Target, a putative pre-16S rRNA nuclease: MARIISIDYGKRRTGIAVTDPLQIIANGLATVSTSQLYRFLVDYMSKEQVERIVIGKPMQPNGKPSENLARVQQFVAQWKKTHPDVPIDYVDERFTSVLAHRAMIDGGLHKKARQDKALVDEISATIILQSYMEGRRNSR

Starting design, a 93-residue minibinder: GKAEIKKADAEFKYLLKFIGVFLIIARRDPKKIPKAKGEILNILEEITDLLVNRTAKKFPQKRKAYKKRVKQLRDITLGYVKKREKIAADNND

Here is the predicted structure of the unmutated complex.
Amino acid sequence: MARIISIDYGKRRTGIAVTDPLQIIANGLATVSTSQLYRFLVDYMSKEQVERIVIGKPMQPNGKPSENLARVQQFVAQWKKTHPDVPIDYVDERFTSVLAHRAMIDGGLHKKARQDKALVDEISATIILQSYMEGRRNSR
Amino acid sequence: GKAEIKKADAEFKYLLKFIGVFLIIARRDPKKIPKAKGEILNILEEITDLLVNRTAKKFPQKRKAYKKRVKQLRDITLGYVKKREKIAADNND
Repeated sequence: MARIISIDYGKRRTGIAVTDPLQIIANGLATVSTSQLYRFLVDYMSKEQVERIVIGKPMQPNGKPSENLARVQQFVAQWKKTHPDVPIDYVDERFTSVLAHRAMIDGGLHKKARQDKALVDEISATIILQSYMEGRRNSR
Repeated sequence: GKAEIKKADAEFKYLLKFIGVFLIIARRDPKKIPKAKGEILNILEEITDLLVNRTAKKFPQKRKAYKKRVKQLRDITLGYVKKREKIAADNND
């Protein structure tokens, strides 16, 4: 069993989270410039064993695609072409930003911290990953 | 029966998100590690109470799995906290 990475893909910034090798808990890894995402992942995987990547599929709450879908699809297509041995799967992200802000408020974070976009992105990626792991754990 | 287990699992999943938030806070701001650790410990105790003390009491067949889940979660989460404490200590003047 190896780590899983999650990606909250944004136009300019991308939040990244990762699991422990036993896939018990999601933990924030970084927020990077989206233009550096590919290089970041390759560099990380040169040092750590990663089983798969999950990436939020940007959909509106009504189920229609959000603006970012085409960019995400292009990244996924590139990844599958260049890294066929490391699968990349879509996950539902429709409410991750709302859940991230809610978790920050309930966790007692100050208004300034809640306005930190890089922090929000990293928390969102963590929520995506934790939800994915719990879904797999209940699946047969 | 099944509805009660689903409710407990939903509350568990919600609490896990707060652990993730505090782990990120502890990584980004070493001065907040003591508070983040305290919050993580409180959440871990709440999860233990939810799964092992209350839910498994009603559904004994879940007890072994819940105990294993809580132990793994506690060990790995506190391992991250210890790593953050060590990095902060190494960086202090």

Binder helix 1 lies against the target's helices, where nonpolar A103, I123 and I127 sit among acidic D106, E122 and E134. Binder helix 3 meets a loop and strand running from target D20 to N27. All complexes here are modeled, and the binding outcomes are predictions drawn from them rather than measurements.

Each round edits the best binder so far, called the reference. Both chains have an I24 and an I25, so watch which is meant.

## Round 1

Problem: What is your best estimate: do I25Y, R69K and R84L together strengthen, weaken or preserve binding?

Solution: They weaken it, by this prediction, so the starting design remains the reference. On helix 1, Y25 still rests against target L109. On helix 3, K69 gives up arginine's salt bridge to target E134, and L84 loses the hydrogen bond to target N27. Binder Y80 also loses its bond to the target D20 backbone. Binder K17 picks up a salt bridge to target E134, apparently too little compensation.

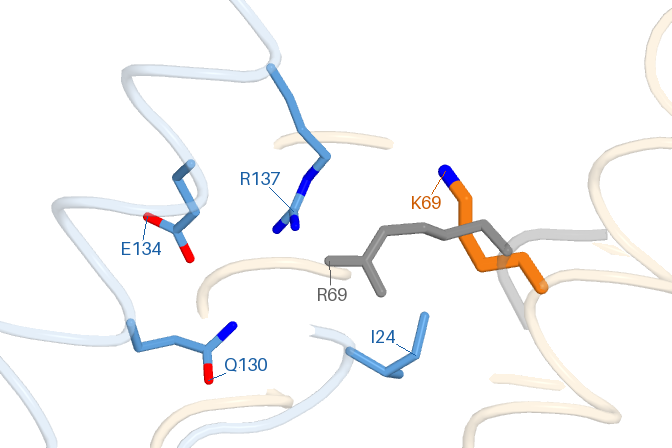
R69K near target I24, Q130, E134 and R137, with the old side chain gray, the new one orange and target residues blue. In every panel, a dashed line is a polar contact in that particular model; some don't hold up in repeat predictions, and the text doesn't count them.

## Round 2

Problem: Thinking about L23H, I25W and R28V for the binder. Worth it?

Solution: Probably not; binding is predicted to fall sharply. In the reference's helix 1, L23 meets target N27, I25 meets target L109, and R28 forms salt bridges with target D116 and E122. The variant cannot be placed reliably, so its contacts are unknown. Removing a positive charge beside two acids is a plausible cost, but any of the edits could contribute.

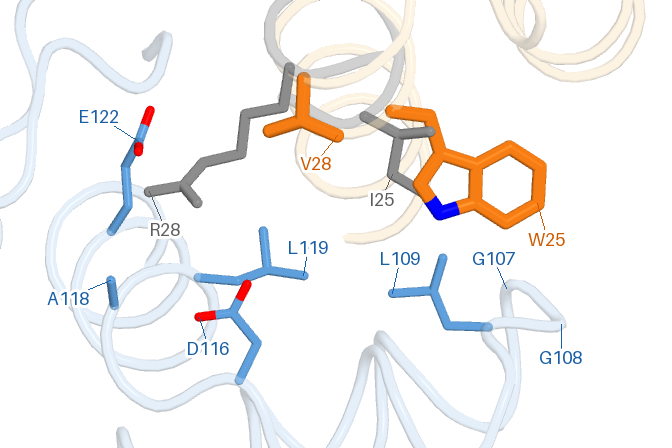
R28V and I25W, laid onto the reference's pose, near target L109, D116, L119 and E122.

## Round 3

Problem: Is V21F something I'd regret ordering, binding-wise?

Solution: Probably; predicted binding gets worse. On helix 1, V21 fits against target A103 and I123. Phenylalanine keeps target I123 but trades A103 for M104, G107 and L109. The ring may be too large for the space valine fills, and touching more residues need not mean fitting better.

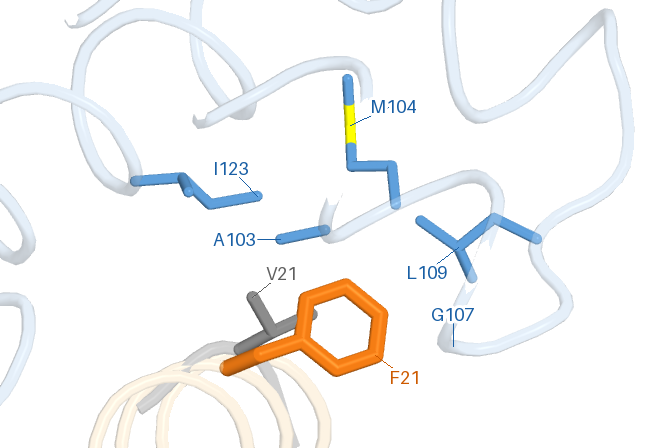
V21F with target A103, M104, G107, L109 and I123.

## Round 4

Problem: Could you check whether L73I gives the target a stronger partner than the reference?

Solution: Yes, a stronger partner is predicted, and L73I is carried forward. On helix 3, leucine touches target I24 and I25, while isoleucine touches only the former. Binder I76 now reaches target I25, and binder D9 gains a hydrogen bond to target N138. Branching nearer the backbone may let the helix settle differently against this nonpolar loop.

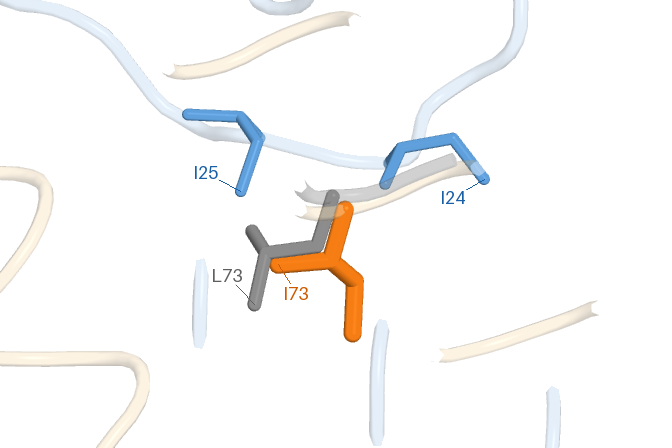
L73I beside target I24 and I25.

## Round 5

Problem: Is the variant with Y14I, R27V and R69E expected to keep, gain or lose binding?

Solution: It is expected to lose a great deal. In the reference, Y14 only grazes target R102 and D106, while R27 and R69 form salt bridges with target E122 and E134, respectively. The variant has no dependable modeled position. Removing both arginines and putting an acid near target E134 probably spoils the charge match, though no edit is tested alone.

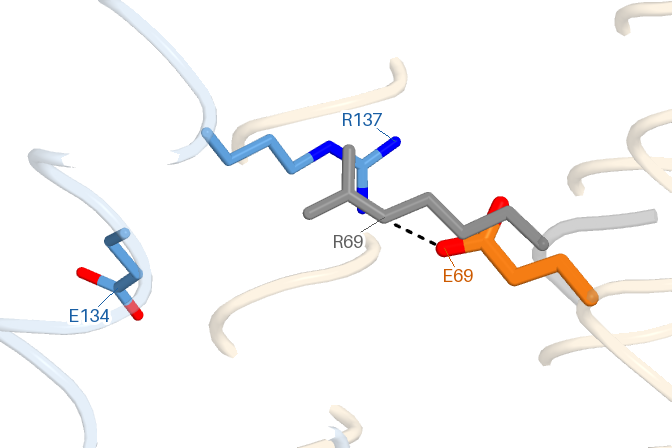
R69E with target E134 and R137.

## Round 6

Problem: Could you assess whether V21R, R69V and Y80L make this a better or a worse binder?

Solution: A far worse binder, as modeled. The edits put a charge where V21 meets nonpolar target A103 and I123, remove the arginine paired with target E134, and replace the ring lying on target I25 and N27. Burying a charge could be especially costly, but the variant's placement is too uncertain to confirm that.

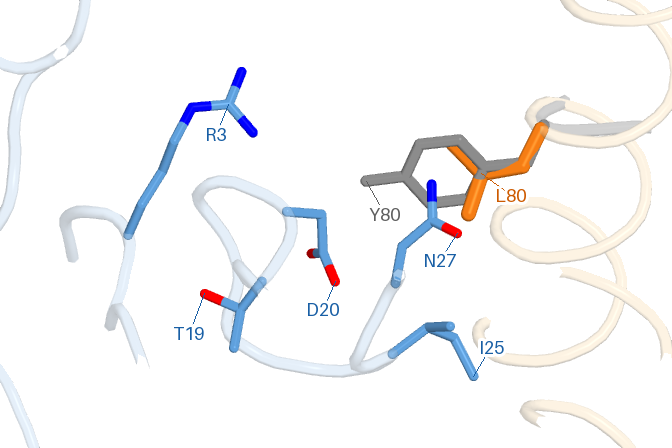
Y80L, superimposed on the reference's pose, near target D20, I25 and N27.

## Round 7

Problem: Would you estimate that E39R strengthens, weakens or preserves binding?

Solution: It preserves binding, by this prediction, and the reference stays. On helix 2, E39 has no lasting contact with the target, and arginine only brushes target G107. So faint a contact seems to add little.

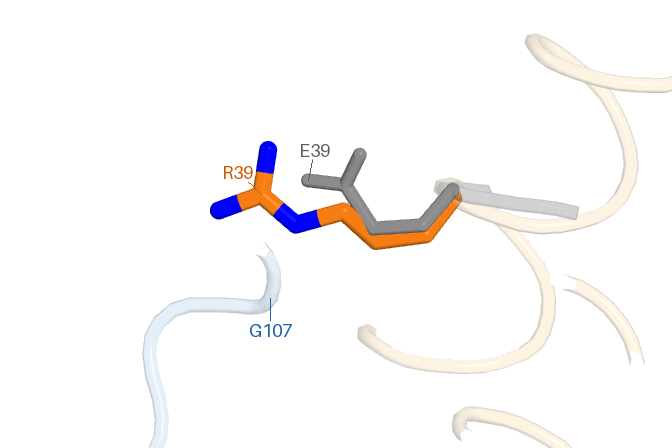
E39R near target G107.

## Round 8

Problem: Suppose the binder takes K13L. Worth it?

Solution: Not for binding; no change is expected, and the edit is not kept. On helix 1, K13 leans on target E134, and leucine extends that contact to target Q130 and S131. Hydrogen bonds from binder D9 to target N138 and binder R84 to target N27 disappear, perhaps offsetting the added packing.

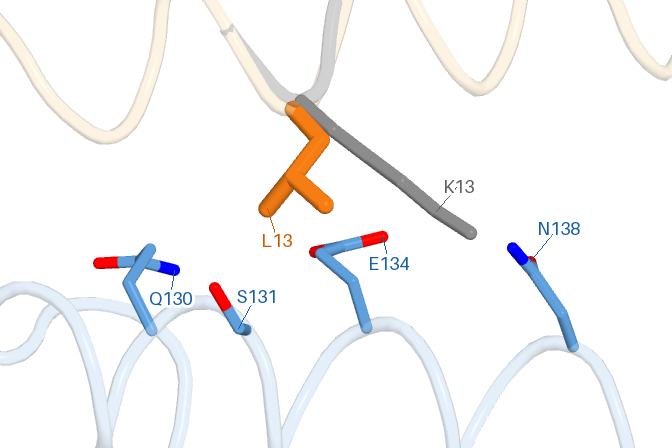
K13L with target Q130, S131, E134 and N138.

## Round 9

Problem: Would I regret ordering Y80I?

Solution: Not really; predicted binding is about the same, and the reference stands. On helix 3, Y80 lies against target I25 and N27. Isoleucine keeps only the latter, and binder R84 loses its bond to that residue. An aromatic ring appears optional here.

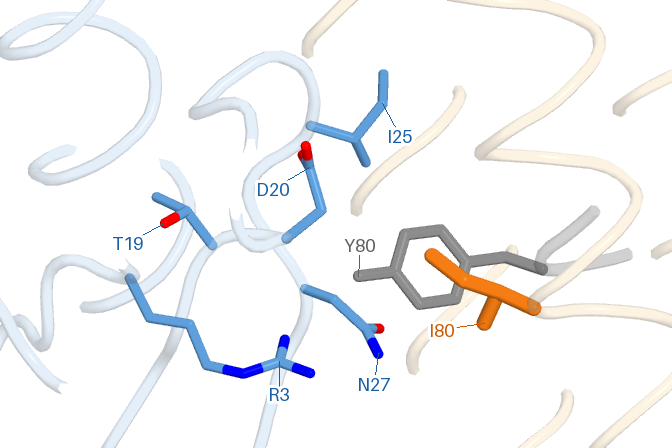
Y80I near target D20, I25 and N27.

## Round 10

Problem: Does L16H give the target a stronger partner than the reference?

Solution: No, a weaker one is predicted. On helix 1, L16 sits against target Q130 and E134. Histidine forms a hydrogen bond with the first but leaves the second, and binder K17 loses touch with target I127. The new bond apparently does not repay the lost packing.

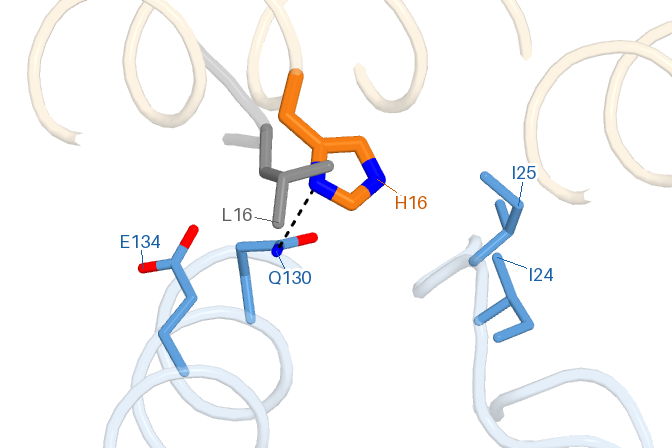
L16H with target I24, I25, Q130 and E134.

## Round 11

Problem: Should we expect the variant with K13L, R28M and I76Y to keep, gain or lose binding?

Solution: It is predicted to lose binding. M28 still touches target L119, but lacks arginine's salt bridges to target D116 and E122 and its bond to the target A118 backbone. On helix 3, the larger Y76 keeps target D20 and I25 but loses target I24. Since K13L alone is neutral, suspicion falls on the other two edits.

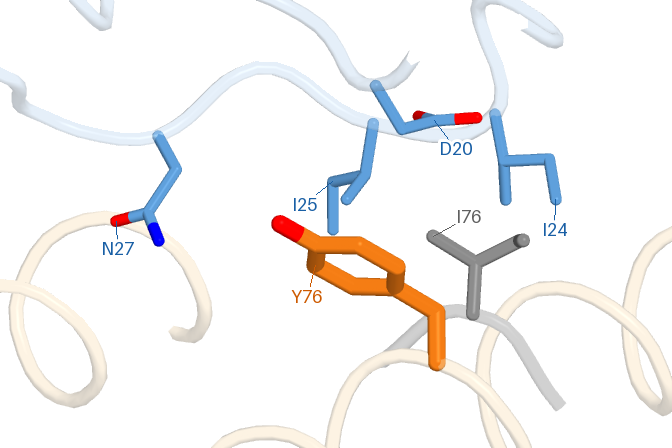
I76Y beside target D20, I24, I25 and N27.

## Round 12

Problem: Does L23Y turn this into a better or a worse binder?

Solution: A worse binder, by prediction. Both side chains reach target N27 from helix 1. Binder I24 gains contact with target L119, while binder R84 loses its bond to target N27. That bond also vanishes in neutral rounds, so the contacts do not explain the decline.

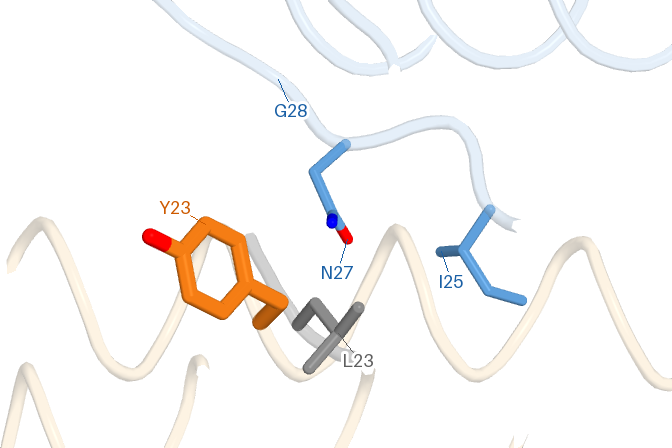
L23Y with target I25, N27 and G28.

## Round 13

Problem: By your best estimate, does I25N strengthen, weaken or preserve binding?

Solution: It weakens binding, by this computed estimate. Binder I25 nestles against target L109, which asparagine hardly reaches. Binder V21 gains contact with target L109, and binder I73 with target I25, but these seem not to make up for a polar amide facing a leucine.

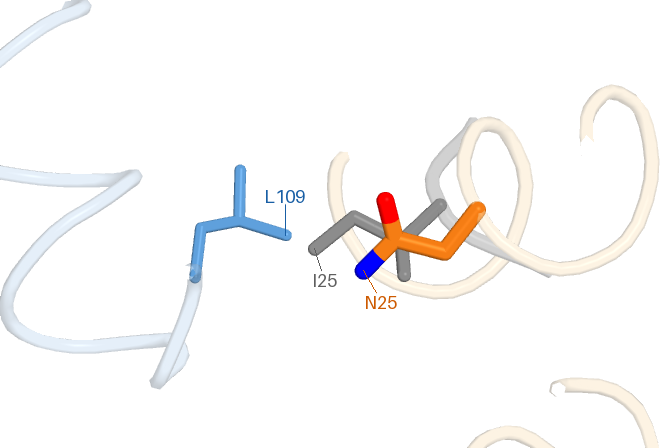
I25N next to target L109.

## Round 14

Problem: Thinking about F22N, E39R and I76V together. Worth it?

Solution: Probably, yes. A large gain in binding is predicted, and all three edits join the reference. F22 on helix 1 rests on target G107, whereas N22 makes no stable contact. R39 now lies against that glycine and hydrogen bonds to its backbone. The smaller V76 retains target D20, I24 and I25. Binder Y14 also settles onto target R102 and A103, and binder K17 onto target L99.

E39R alone is neutral, so removing the ring at binder position 22 may give arginine room. That is an inference, and I76V could contribute too.

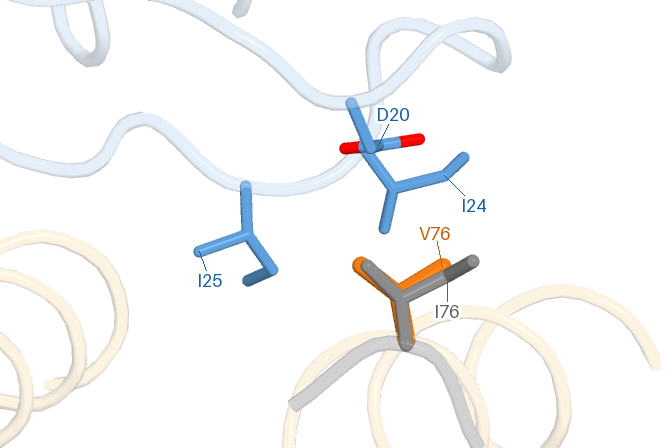
I76V beside target D20, I24 and I25.

## Round 15

Problem: Are D9Q, K17A and F18M edits I'd regret ordering together?

Solution: Not really; computed binding is essentially unchanged, and the reference holds. All three lie on helix 1. Q9 skims target N138, where D9 now has no lasting contact. A17 keeps target L99 and I127 but drops Q130 and S131. M18 covers target A103, D106 and G107 as phenylalanine does, suggesting that enough packing survives.

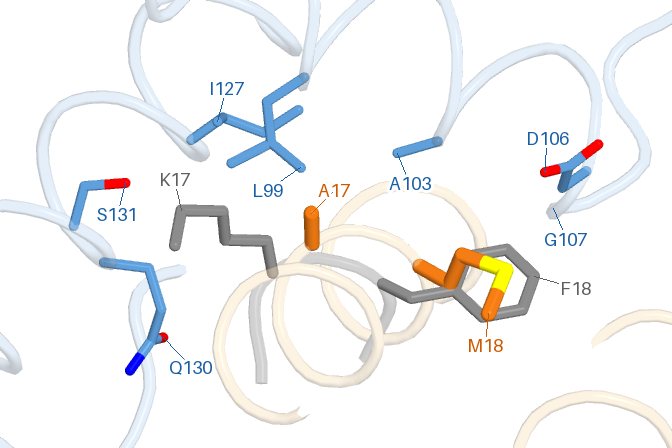
K17A and F18M with target L99, A103, D106, G107, I127, Q130 and S131.

## Round 16

Problem: Could you check whether Y14K, V52I and R69K give the target a stronger partner?

Solution: No, a much weaker one is predicted. Y14 lies on target R102 and A103 and hydrogen bonds to target D106, and lysine keeps none of this. K69 again fails to hold the salt bridge to target E134. Position 52, on binder helix 2, has no regular target contact either way, so the two lysines are the likelier causes.

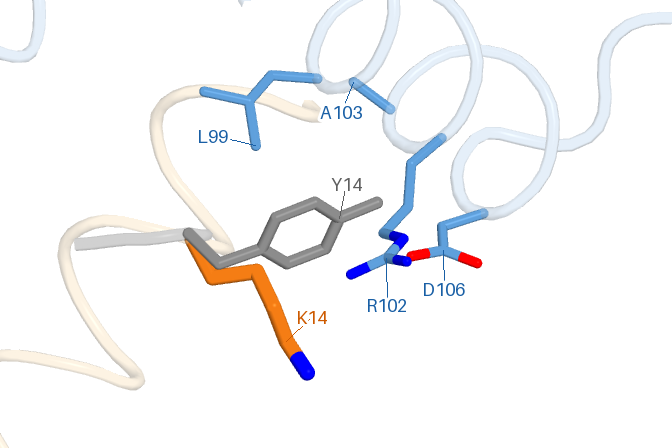
Y14K with target L99, R102, A103 and D106.

## What this target wants

The best design comes from round 14. It carries F22N, E39R, L73I and I76V, and is predicted to bind far better than the start.

Final design: GKAEIKKADAEFKYLLKFIGVNLIIARRDPKKIPKAKGRILNILEEITDLLVNRTAKKFPQKRKAYKKRVKQIRDVTLGYVKKREKIAADNND

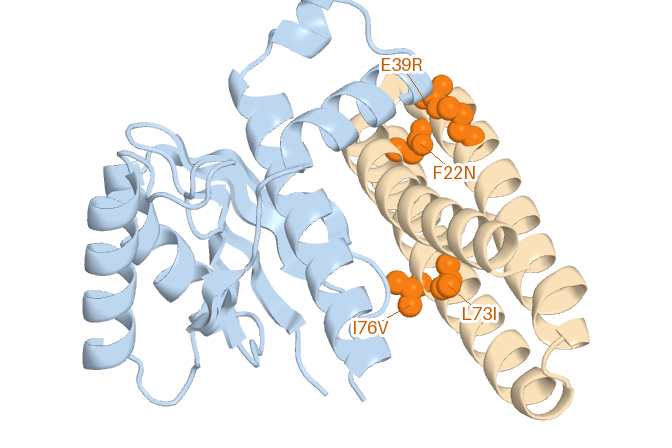
The final complex, with the target pale blue, the binder pale orange and side chains that differ from the start as orange spheres.

The predictions favor aliphatic side chains along binder helix 1: L16 against target Q130 and E134, small V21 against target A103 and I123, L23 against target N27, and I25 against target L109. Single edits argue against the polar replacements tried at 16 and 25 and the aromatic ones at 21 and 23.

Around that core, they favor binder R27 and R28 facing target E122, with R28 also reaching target D116, plus binder R69 facing target E134 and binder Y14 bonding to target D106. Every variant that replaces one of these fares worse, though always alongside other edits. Lysine at 69 keeps the charge but not the modeled salt bridge.

On helix 3, the predictions favor compact, branched I73 and V76 against the target loop. Binder R39 at the target G107 backbone is part of a gain only in company with N22 and V76. Binder positions 9, 13, 17, 18 and 80 tolerate the edits tried. Avoid crowding the core, making it polar, or removing the arginines that face the target's acids.